We began with a nanobody, 123 residues long, set against a CII family transcriptional regulator from Burkholderiales, or possibly one domain of it. All the structures and outcomes here were predicted by computer, and none was tested at the bench.

The target sequence was: MTAVSATVAERSRKAQSLALQRISATGQNTIADEIGLSAATVSRWVGEDLERACQVLSAAGLKLVPAEMQCFPPRKVAILMELARDHLNQLETVEQLQWE

The starting nanobody was: QVQLVESGGGLVQAGGSLRLSCAASESIEGFSLLGWFRQAPGPEREFVATIITSNGVTYYRNSVKGRFTISRDNAKNTVYLQMNNMKPEDTAVYYCAADDTDGSYWGGGYDYWGQGTQVTVSS

Computed backbone of the complex, before any changes:
């Protein structure tokens, strides 16, 4: 696992890799049909425009994630982690009392 | 630890051909993508070509389509870039790259890189 902070270039390449894998799995013809374009138009976009689009979006502070992924702001993650920690501490305390 | 080692770079006249090789220290069937990037003098590496290992689908930067071909030999753990009809603008350090995720967000992004091989196309 890479421990370095994401840069615009790294974020862009991650987005491109994800896009290429998902476009390949779905199929260019299927994508073209769904968005009302020819397969040739989709293929040209992938070869001409995808890299630049990923760069622009990454430079704008955005990242690409699969549609099924839920994303939370870091503050909300910190809150959820604090609540989970409190819950685990309470469970250990209850178990200790209940064993008597 | 995965290692990727490029070879086959050099000096070529415009219109000439070169074939780059990238030998992997592990089976390339374990990667989801194998690909090539290049960096001319300037700030960023740019995408050149990739092959999806599960289905063999290839993608190319449009400026190299019809001139460059990515291929692989699983038995030799090697990915190739055949570069034909080369132009001065193809001059760059070429990097082999690999991604071992299956489209998940948690890894990926061409995490494995070679050290690069210089390709110079004289006009």
């Amino acid at each position: 696992m890479t421990a370095v902070s994401a840069t615009v270039a790294e974020r862009s390449r991650k987005a491109q890799s994800l896009a290429l894998q998902r476009i390949s799995a779905t199929g260019q013809n299927t994508i073209a049909d769904e968005i009302g374009l020819s397969a040739a138009t989709v293929s040209r976009w992938v070869g001409e425009d995808l890299e630049r689009a990923c760069q622009v979006l990454s430079a704008a502070g955005l990242k690409l994630v699969p549609a099924e992924m839920q994303c939370f702001p870091p503050r909300k993650v910190a809150i959820l982690m604090e609540l989970a920690r409190d819950h685990l501490n309470q469970l250990e305390t209850v178990e200790q009392l209940q064993w008597e | 630890q995965v290692q990727l080692v490029e070879s086959g770079g050099g000096l070529v006249q415009a219109g000439g051909s070169l074939r780059l090789s990238c030998a992997a220290s592990e089976s390339i069937e374990g990667f989801s993508l194998l690909g090539w990037f290049r960096q001319a003098p300037g700030p960023e590496r740019e995408f050149v070509a990739t092959i999806i290992t599960s289905n063999g689908v290839t993608y190319y930067r449009n400026s190299v389509k019809g001139r460059f071909t990515i291929s692989r030999d699983n038995a030799k753990n090697t990915v190739y870039l055949q570069m034909n009809n080369m132009k001065p603008e193809d001059t760059a350090v070429y990097y082999c790259a690999a991604d071992d995720t299956d489209g998940s967000y948690w890894g990926g992004g061409y995490d494995y890189w070679g050290q690069g091989t210089q390709v110079t196309v004289s006009s």

Residues were numbered sequentially along each chain, without an antibody numbering scheme. The nanobody lay across a largely helical surface, using both loops and framework. Its framework residues F37 and W113 rested against target R13, F47 covered target Q16 and L20, and R61 formed a salt bridge with target E51. CDR1 met target Q21, CDR2 gathered around target S24, and CDR3 reached from target S17 to P66 and M69. Each step applied mutations to the best design so far, which I'll call the baseline.

We started in CDR3 with D99K, and the predicted affinity did not move. The aspartate had hydrogen-bonded to target S17, whereas the lysine leaned against target Q21. Nearby, binder N55, G103 and Y105 lost hydrogen bonds, while L33, I52 and Y105 found new packing. Those changes may have offset each other, and the position evidently did not require a negative charge. We kept the baseline.

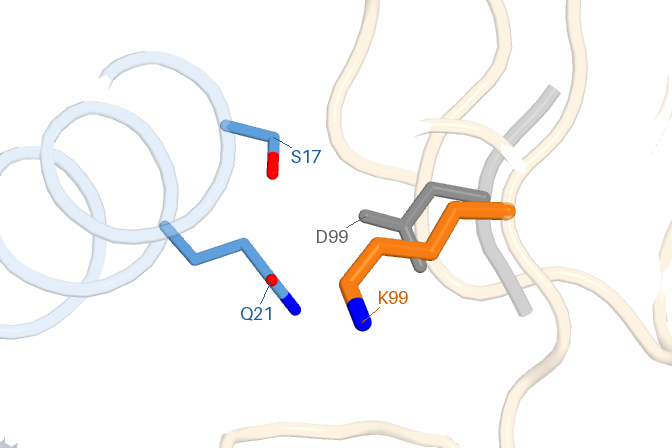
D99K with target S17 and Q21; in the close-ups, the old side chain is gray, the new one orange and the target's residues blue. These views use one predicted model apiece and draw its polar contacts as dashes; the text goes by what most predictions agree on, which may be fewer bonds.

The G107Q variant, also in CDR3, was predicted to bind the target worse. The glycine had only grazed target K14, and with glutamine the complex could not be modelled reliably. So faint a contact explained little, though the loop may have needed glycine's flexibility or small size.

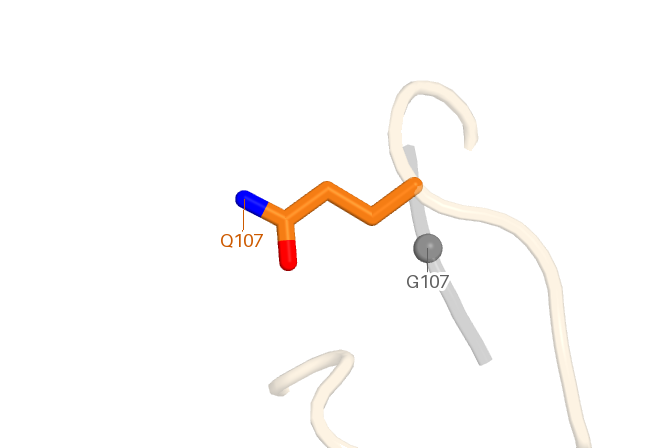
G107Q, with no target residue near enough to be drawn.

Next came Y59I in CDR2, predicted to be on par with the baseline. The tyrosine had covered target L20, S24 and V46 and hydrogen-bonded to the backbone of S24. Isoleucine retained only the L20 contact, while binder L33 picked up target S17. A smaller hydrophobic side chain apparently sufficed here, even without the hydrogen bond, but gave us no reason to switch.

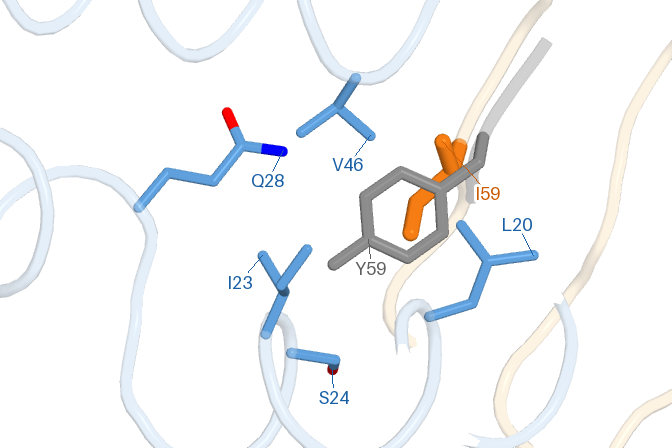
Y59I with target L20, I23, S24, Q28 and V46.

We then combined N55D in CDR2 with Y105F and Y110E in CDR3, and the set appeared strongly detrimental to predicted binding. Binder N55 had hydrogen-bonded to target S24, and Y110 had rested against target S17. Binder Y105 had touched target K14, K63, V65, P66 and M69, with hydrogen bonds to K14 and K63. No trustworthy arrangement emerged for the variant. Adding negative charges at contact sites or removing the tyrosine hydroxyl could have hurt, but we could not separate the effects.

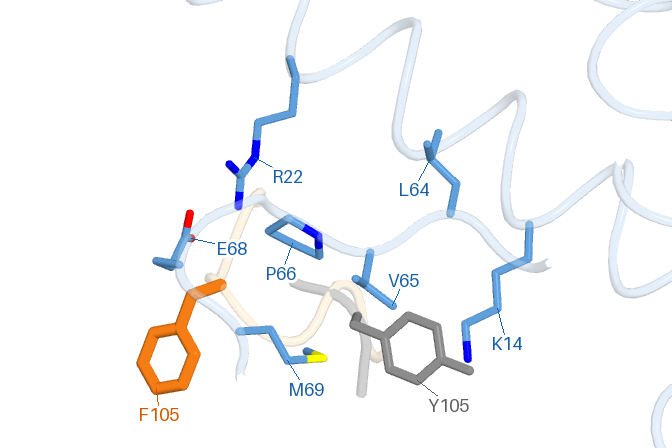
Y105F, with the variant laid onto the earlier design's pose, beside target K14, R22, L64, V65, P66, E68 and M69.

With I52T in CDR2, binding was expected to decrease relative to the baseline. Isoleucine had sat against target S24, and the threonine variant's placement was uncertain. Threonine is also branched, but shorter and more polar, so the site perhaps needed the fuller nonpolar surface.

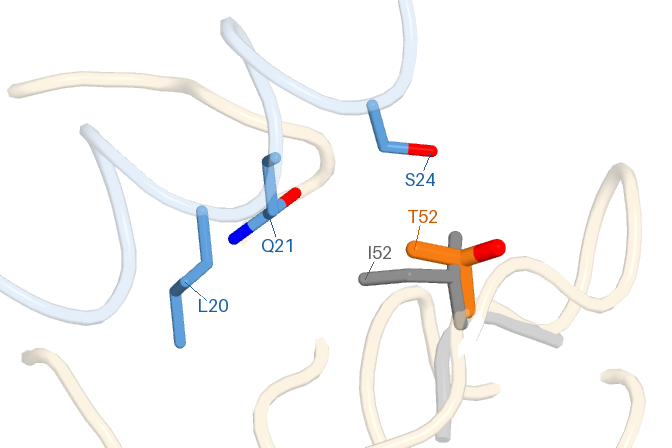
I52T with target L20, Q21 and S24.

Under T50Y, elsewhere in CDR2, the predicted affinity moved downward. The threonine had just brushed target L20, and the tyrosine variant found no convincing fit. A large ring might seem a natural partner for leucine, but there may have been too little room for one.

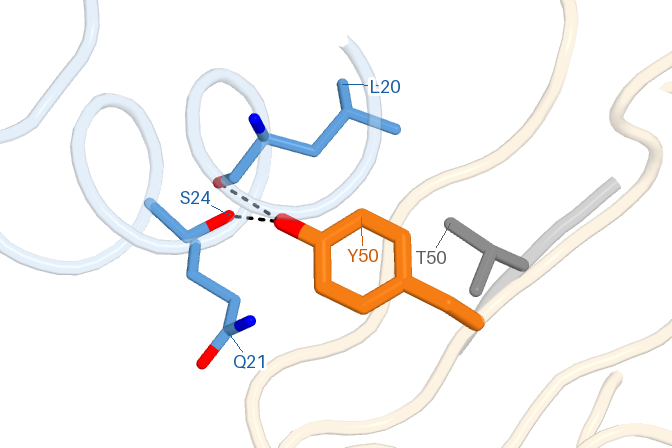
T50Y with target L20, Q21 and S24.

The variant carrying L33S, Y59L and D99Y, one mutation in each CDR, was predicted to bind far worse. The original side chains had touched target Q21, covered the patch around target L20, and hydrogen-bonded to target S17, respectively. The new contacts could not be read with confidence. Shrinking two side chains while enlarging a third may have spoiled the fit, though no single mutation could be blamed.

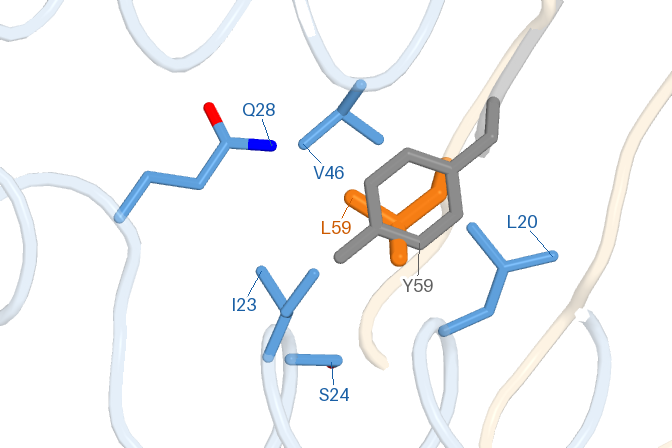
Y59L with target L20, I23, S24, Q28 and V46.

G109A, in CDR3, left us with a binder computed to be level with the baseline. The glycine had skimmed target R13, K14 and S17. Alanine's methyl group settled against K14, and binder I52 shifted from target S24 to Q21. There seemed to be room for a methyl but little reward for it, so we still held the starting design.

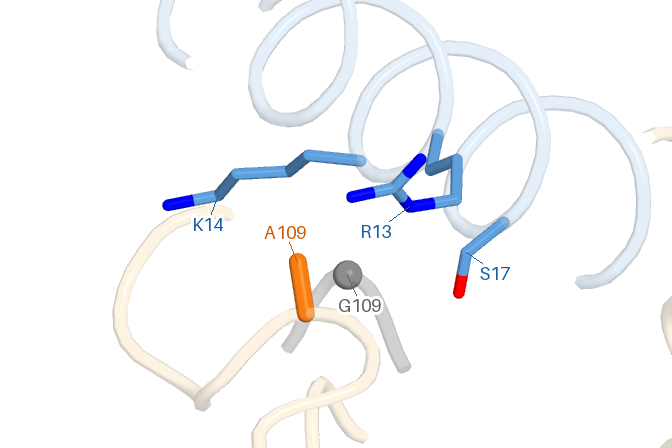
G109A with target R13, K14 and S17.

L33Q, in CDR1, appeared beneficial to predicted binding. Leucine had simply lain against target Q21, whereas glutamine hydrogen-bonded to target S17, including its backbone. Binder I52 moved from target S24 to Q21, and binder N55 and G103 lost their hydrogen bonds to S24 and Q21, respectively. An amide, which can both donate and accept hydrogen bonds, presumably suited this polar stretch of helix well enough to outweigh those losses. This became the baseline.

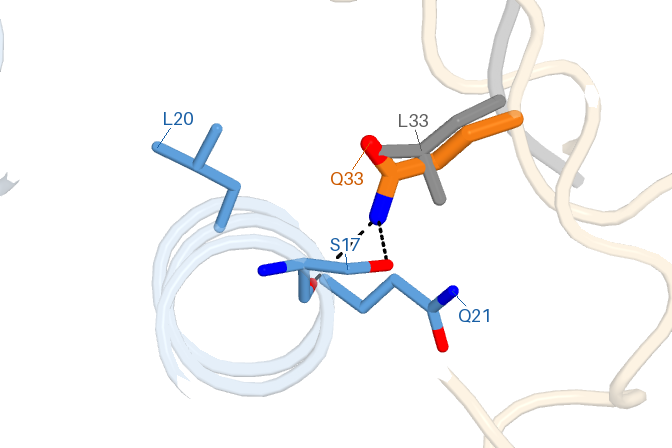
L33Q with target S17, L20 and Q21.

With V57R in CDR2, binding was expected to fall sharply. Valine had nestled against target S24, and the arginine variant could not be positioned reliably. A long, charged side chain may have been hard to accommodate where a compact, nonpolar one had fitted.

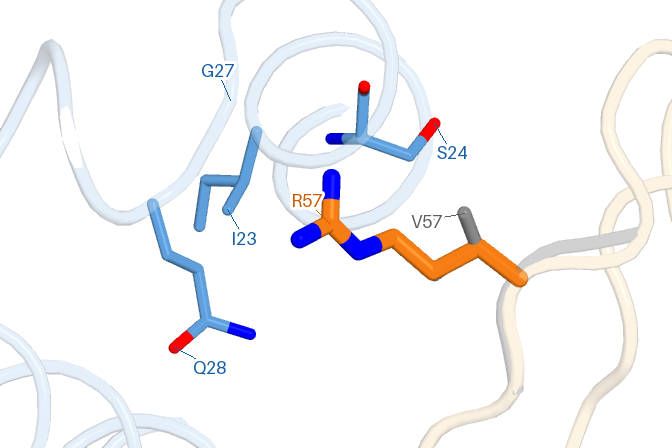
V57R, with the variant laid onto the earlier design's pose, beside target I23, S24, G27 and Q28.

Under Y59F, back in CDR2, the predicted affinity moved upward. In this baseline the tyrosine had touched target L20, I23, S24 and V46, and phenylalanine kept all of that while giving up the hydrogen bond to the S24 backbone. Binder N62 also gained a hydrogen bond to target E48, and binder Y110 reached target R13. Burying a hydroxyl means stripping away its water, and on this mostly hydrophobic patch the bond may not have repaid that cost. We carried F59 forward alongside Q33.

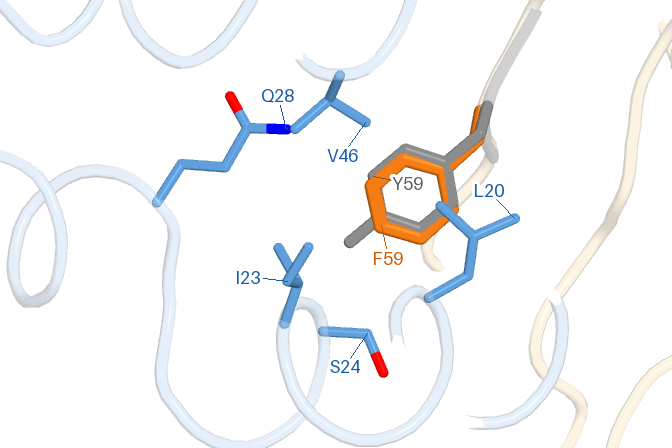
Y59F with target L20, I23, S24, Q28 and V46.

The variant with S32D in CDR1 and D99L and T101V in CDR3 was predicted to bind better. Position 32 stayed at the fringe of target Q21. Position 99 lost its hydrogen bond to target S17, with leucine only skirting R13 and S17. Position 101, where threonine had scarcely reached target Q21, now fitted against S17, L18 and Q21. Binder Q33 lost a hydrogen bond to target S17, N62 lost its bond to target E48, and Y105 left target K63.

Exchanging threonine's hydroxyl for a methyl could plausibly have favored packing beside target L18, but the gain belonged to the set as a whole. All three mutations entered the baseline.

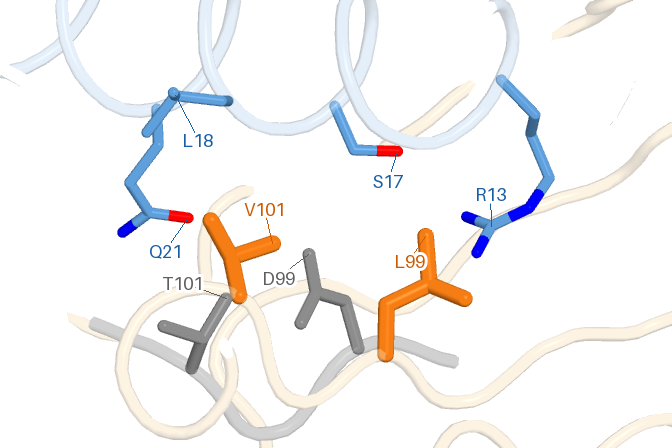
T101V and D99L with target R13, S17, L18 and Q21.

F59Y, which restored the CDR2 hydroxyl, was expected to make a poorer binder than the baseline. The hydrogen bond to the backbone of target S24 returned, and the contact with target I23 disappeared. Here was the same preference in a new background, suggesting that an added hydrogen bond need not pay for itself.

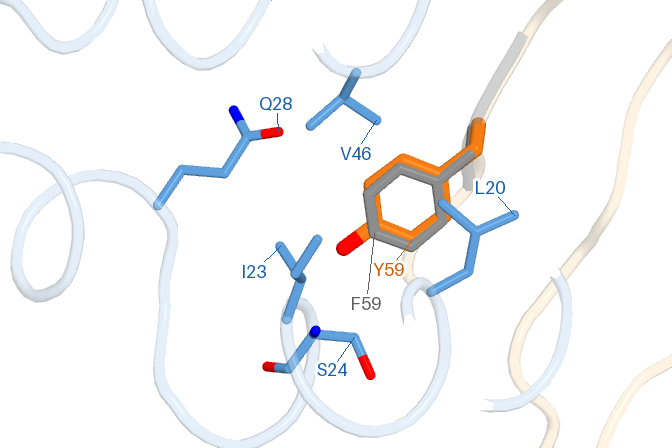
F59Y with target L20, I23, S24, Q28 and V46.

I52H, in CDR2, appeared severely detrimental to predicted binding. Isoleucine had been spanning target Q21 and S24, and histidine left the complex without a dependable geometry. Both a smaller polar residue and a polar ring had now fared worse, which pointed to a need for aliphatic bulk, even against polar partners.

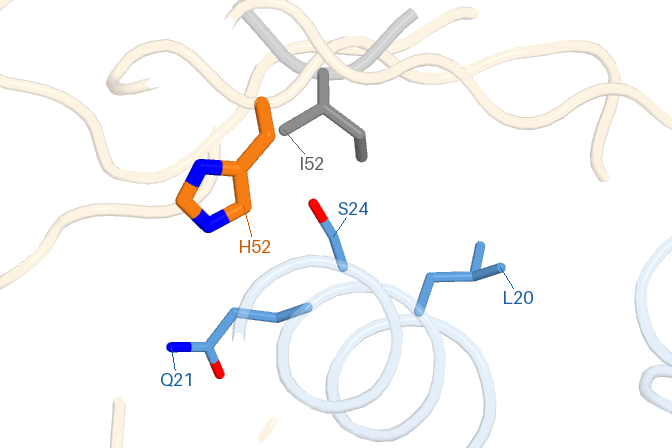
I52H with target L20, Q21 and S24.

With D100S, G103P and W106G together in CDR3, binding was expected to stay level. None of the original residues had held a persistent contact in this baseline, and among the replacements only the proline did, against target P66. That even a tryptophan could go suggested this part of the loop contributed little, although opposing effects could have cancelled. We left the baseline alone.

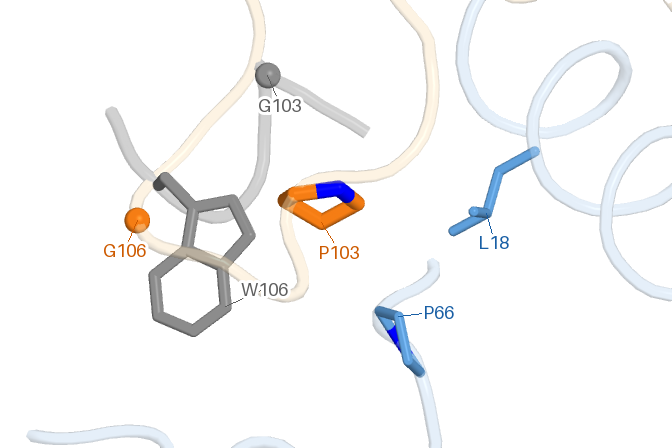
G103P and W106G, with the old binder laid onto the new pose, beside target L18 and P66.

Under F59N in CDR2, the predicted affinity dropped steeply. Phenylalanine had covered target L20, I23, S24 and V46, and no credible placement was found with asparagine. Since isoleucine had earlier matched tyrosine, the trouble was probably less the missing ring than a small, polar amide facing a greasy patch.

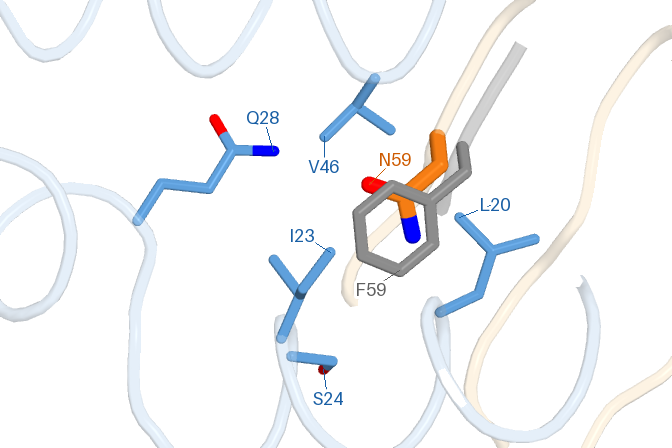
F59N with target L20, I23, S24, Q28 and V46.

The variant combining D32S in CDR1 with V101D and Y105F in CDR3 was predicted to bind much worse. Serine 32 hydrogen-bonded to target Q21, which the aspartate had hardly reached. Position 101 gave up target L18 and Q21, instead forming a salt bridge with R13 and touching K14 and S17. Position 105 lost target P66 and kept only a glancing contact with M69. Binder Q33 regained a hydrogen bond to target S17, and binder D111 paired with target K14.

Those new polar contacts looked attractive, but exposed salt bridges often contribute little, and the lost packing may have mattered more. Again, we could not single out one mutation.

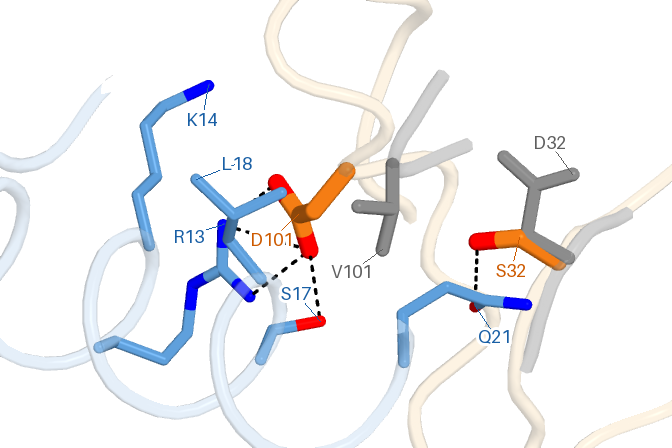
V101D and D32S with target R13, K14, S17, L18 and Q21.

S104E, in CDR3, was computed to be on par with the baseline. Serine had lightly touched target K14, and glutamate formed a salt bridge with target K63. Water probably competed well for both charges, leaving little net gain, and we did not keep it.

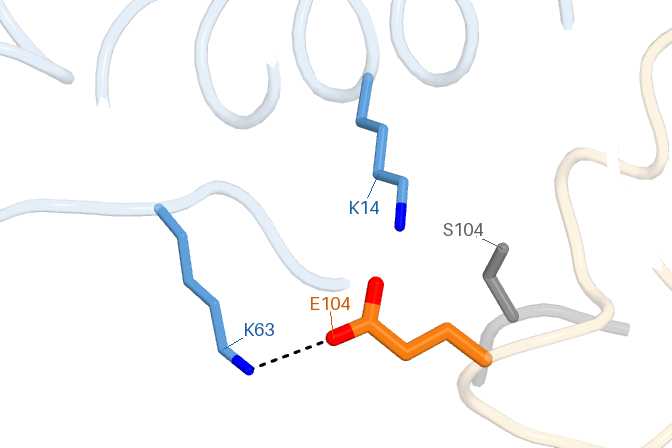
S104E with target K14 and K63.

The best design overall therefore carried S32D, L33Q, Y59F, D99L and T101V. It was predicted to bind far better than the starting nanobody, with moderate confidence in its modelled interface.

Its sequence was: QVQLVESGGGLVQAGGSLRLSCAASESIEGFDQLGWFRQAPGPEREFVATIITSNGVTFYRNSVKGRFTISRDNAKNTVYLQMNNMKPEDTAVYYCAALDVDGSYWGGGYDYWGQGTQVTVSS

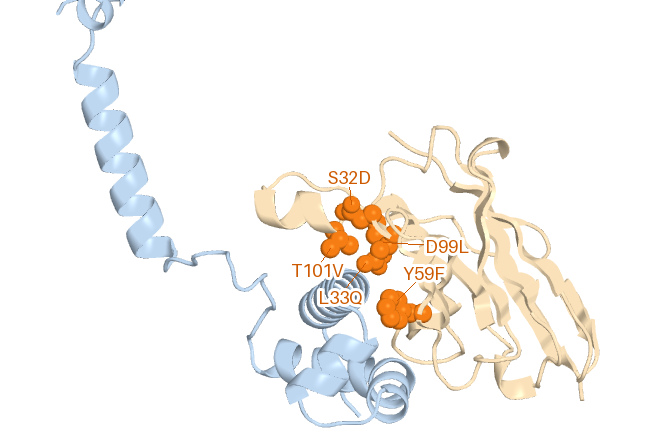
The whole final complex, with the target pale blue, the binder pale orange and the side chains that differ from the start as orange spheres.

So what did this target want? The predictions favored a hydrophobic side chain at binder position 59, with phenylalanine the best tried, over target L20, I23, S24 and V46. They favored isoleucine at 52 and valine at 57 around target S24, and glutamine at 33, which finally hydrogen-bonded to target Q21 and the S17 backbone. Binder V101 against target L18 and Y105 against target P66 and M69 belonged to that picture too, though neither was tested alone.

The framework supplied contacts we never varied: F37 and W113 against target R13, F47 over target Q16 and L20, R61 paired with target E51, and N62 along target R44, G47 and E48.

The predictions argued against polar replacements at binder positions 52 and 59, arginine at 57, a large ring at 50 and glutamine in place of G107. New salt bridges from CDR3 came with no predicted gain. What the models favored was close nonpolar packing along the target's helices, with a well-placed amide facing S17 and Q21.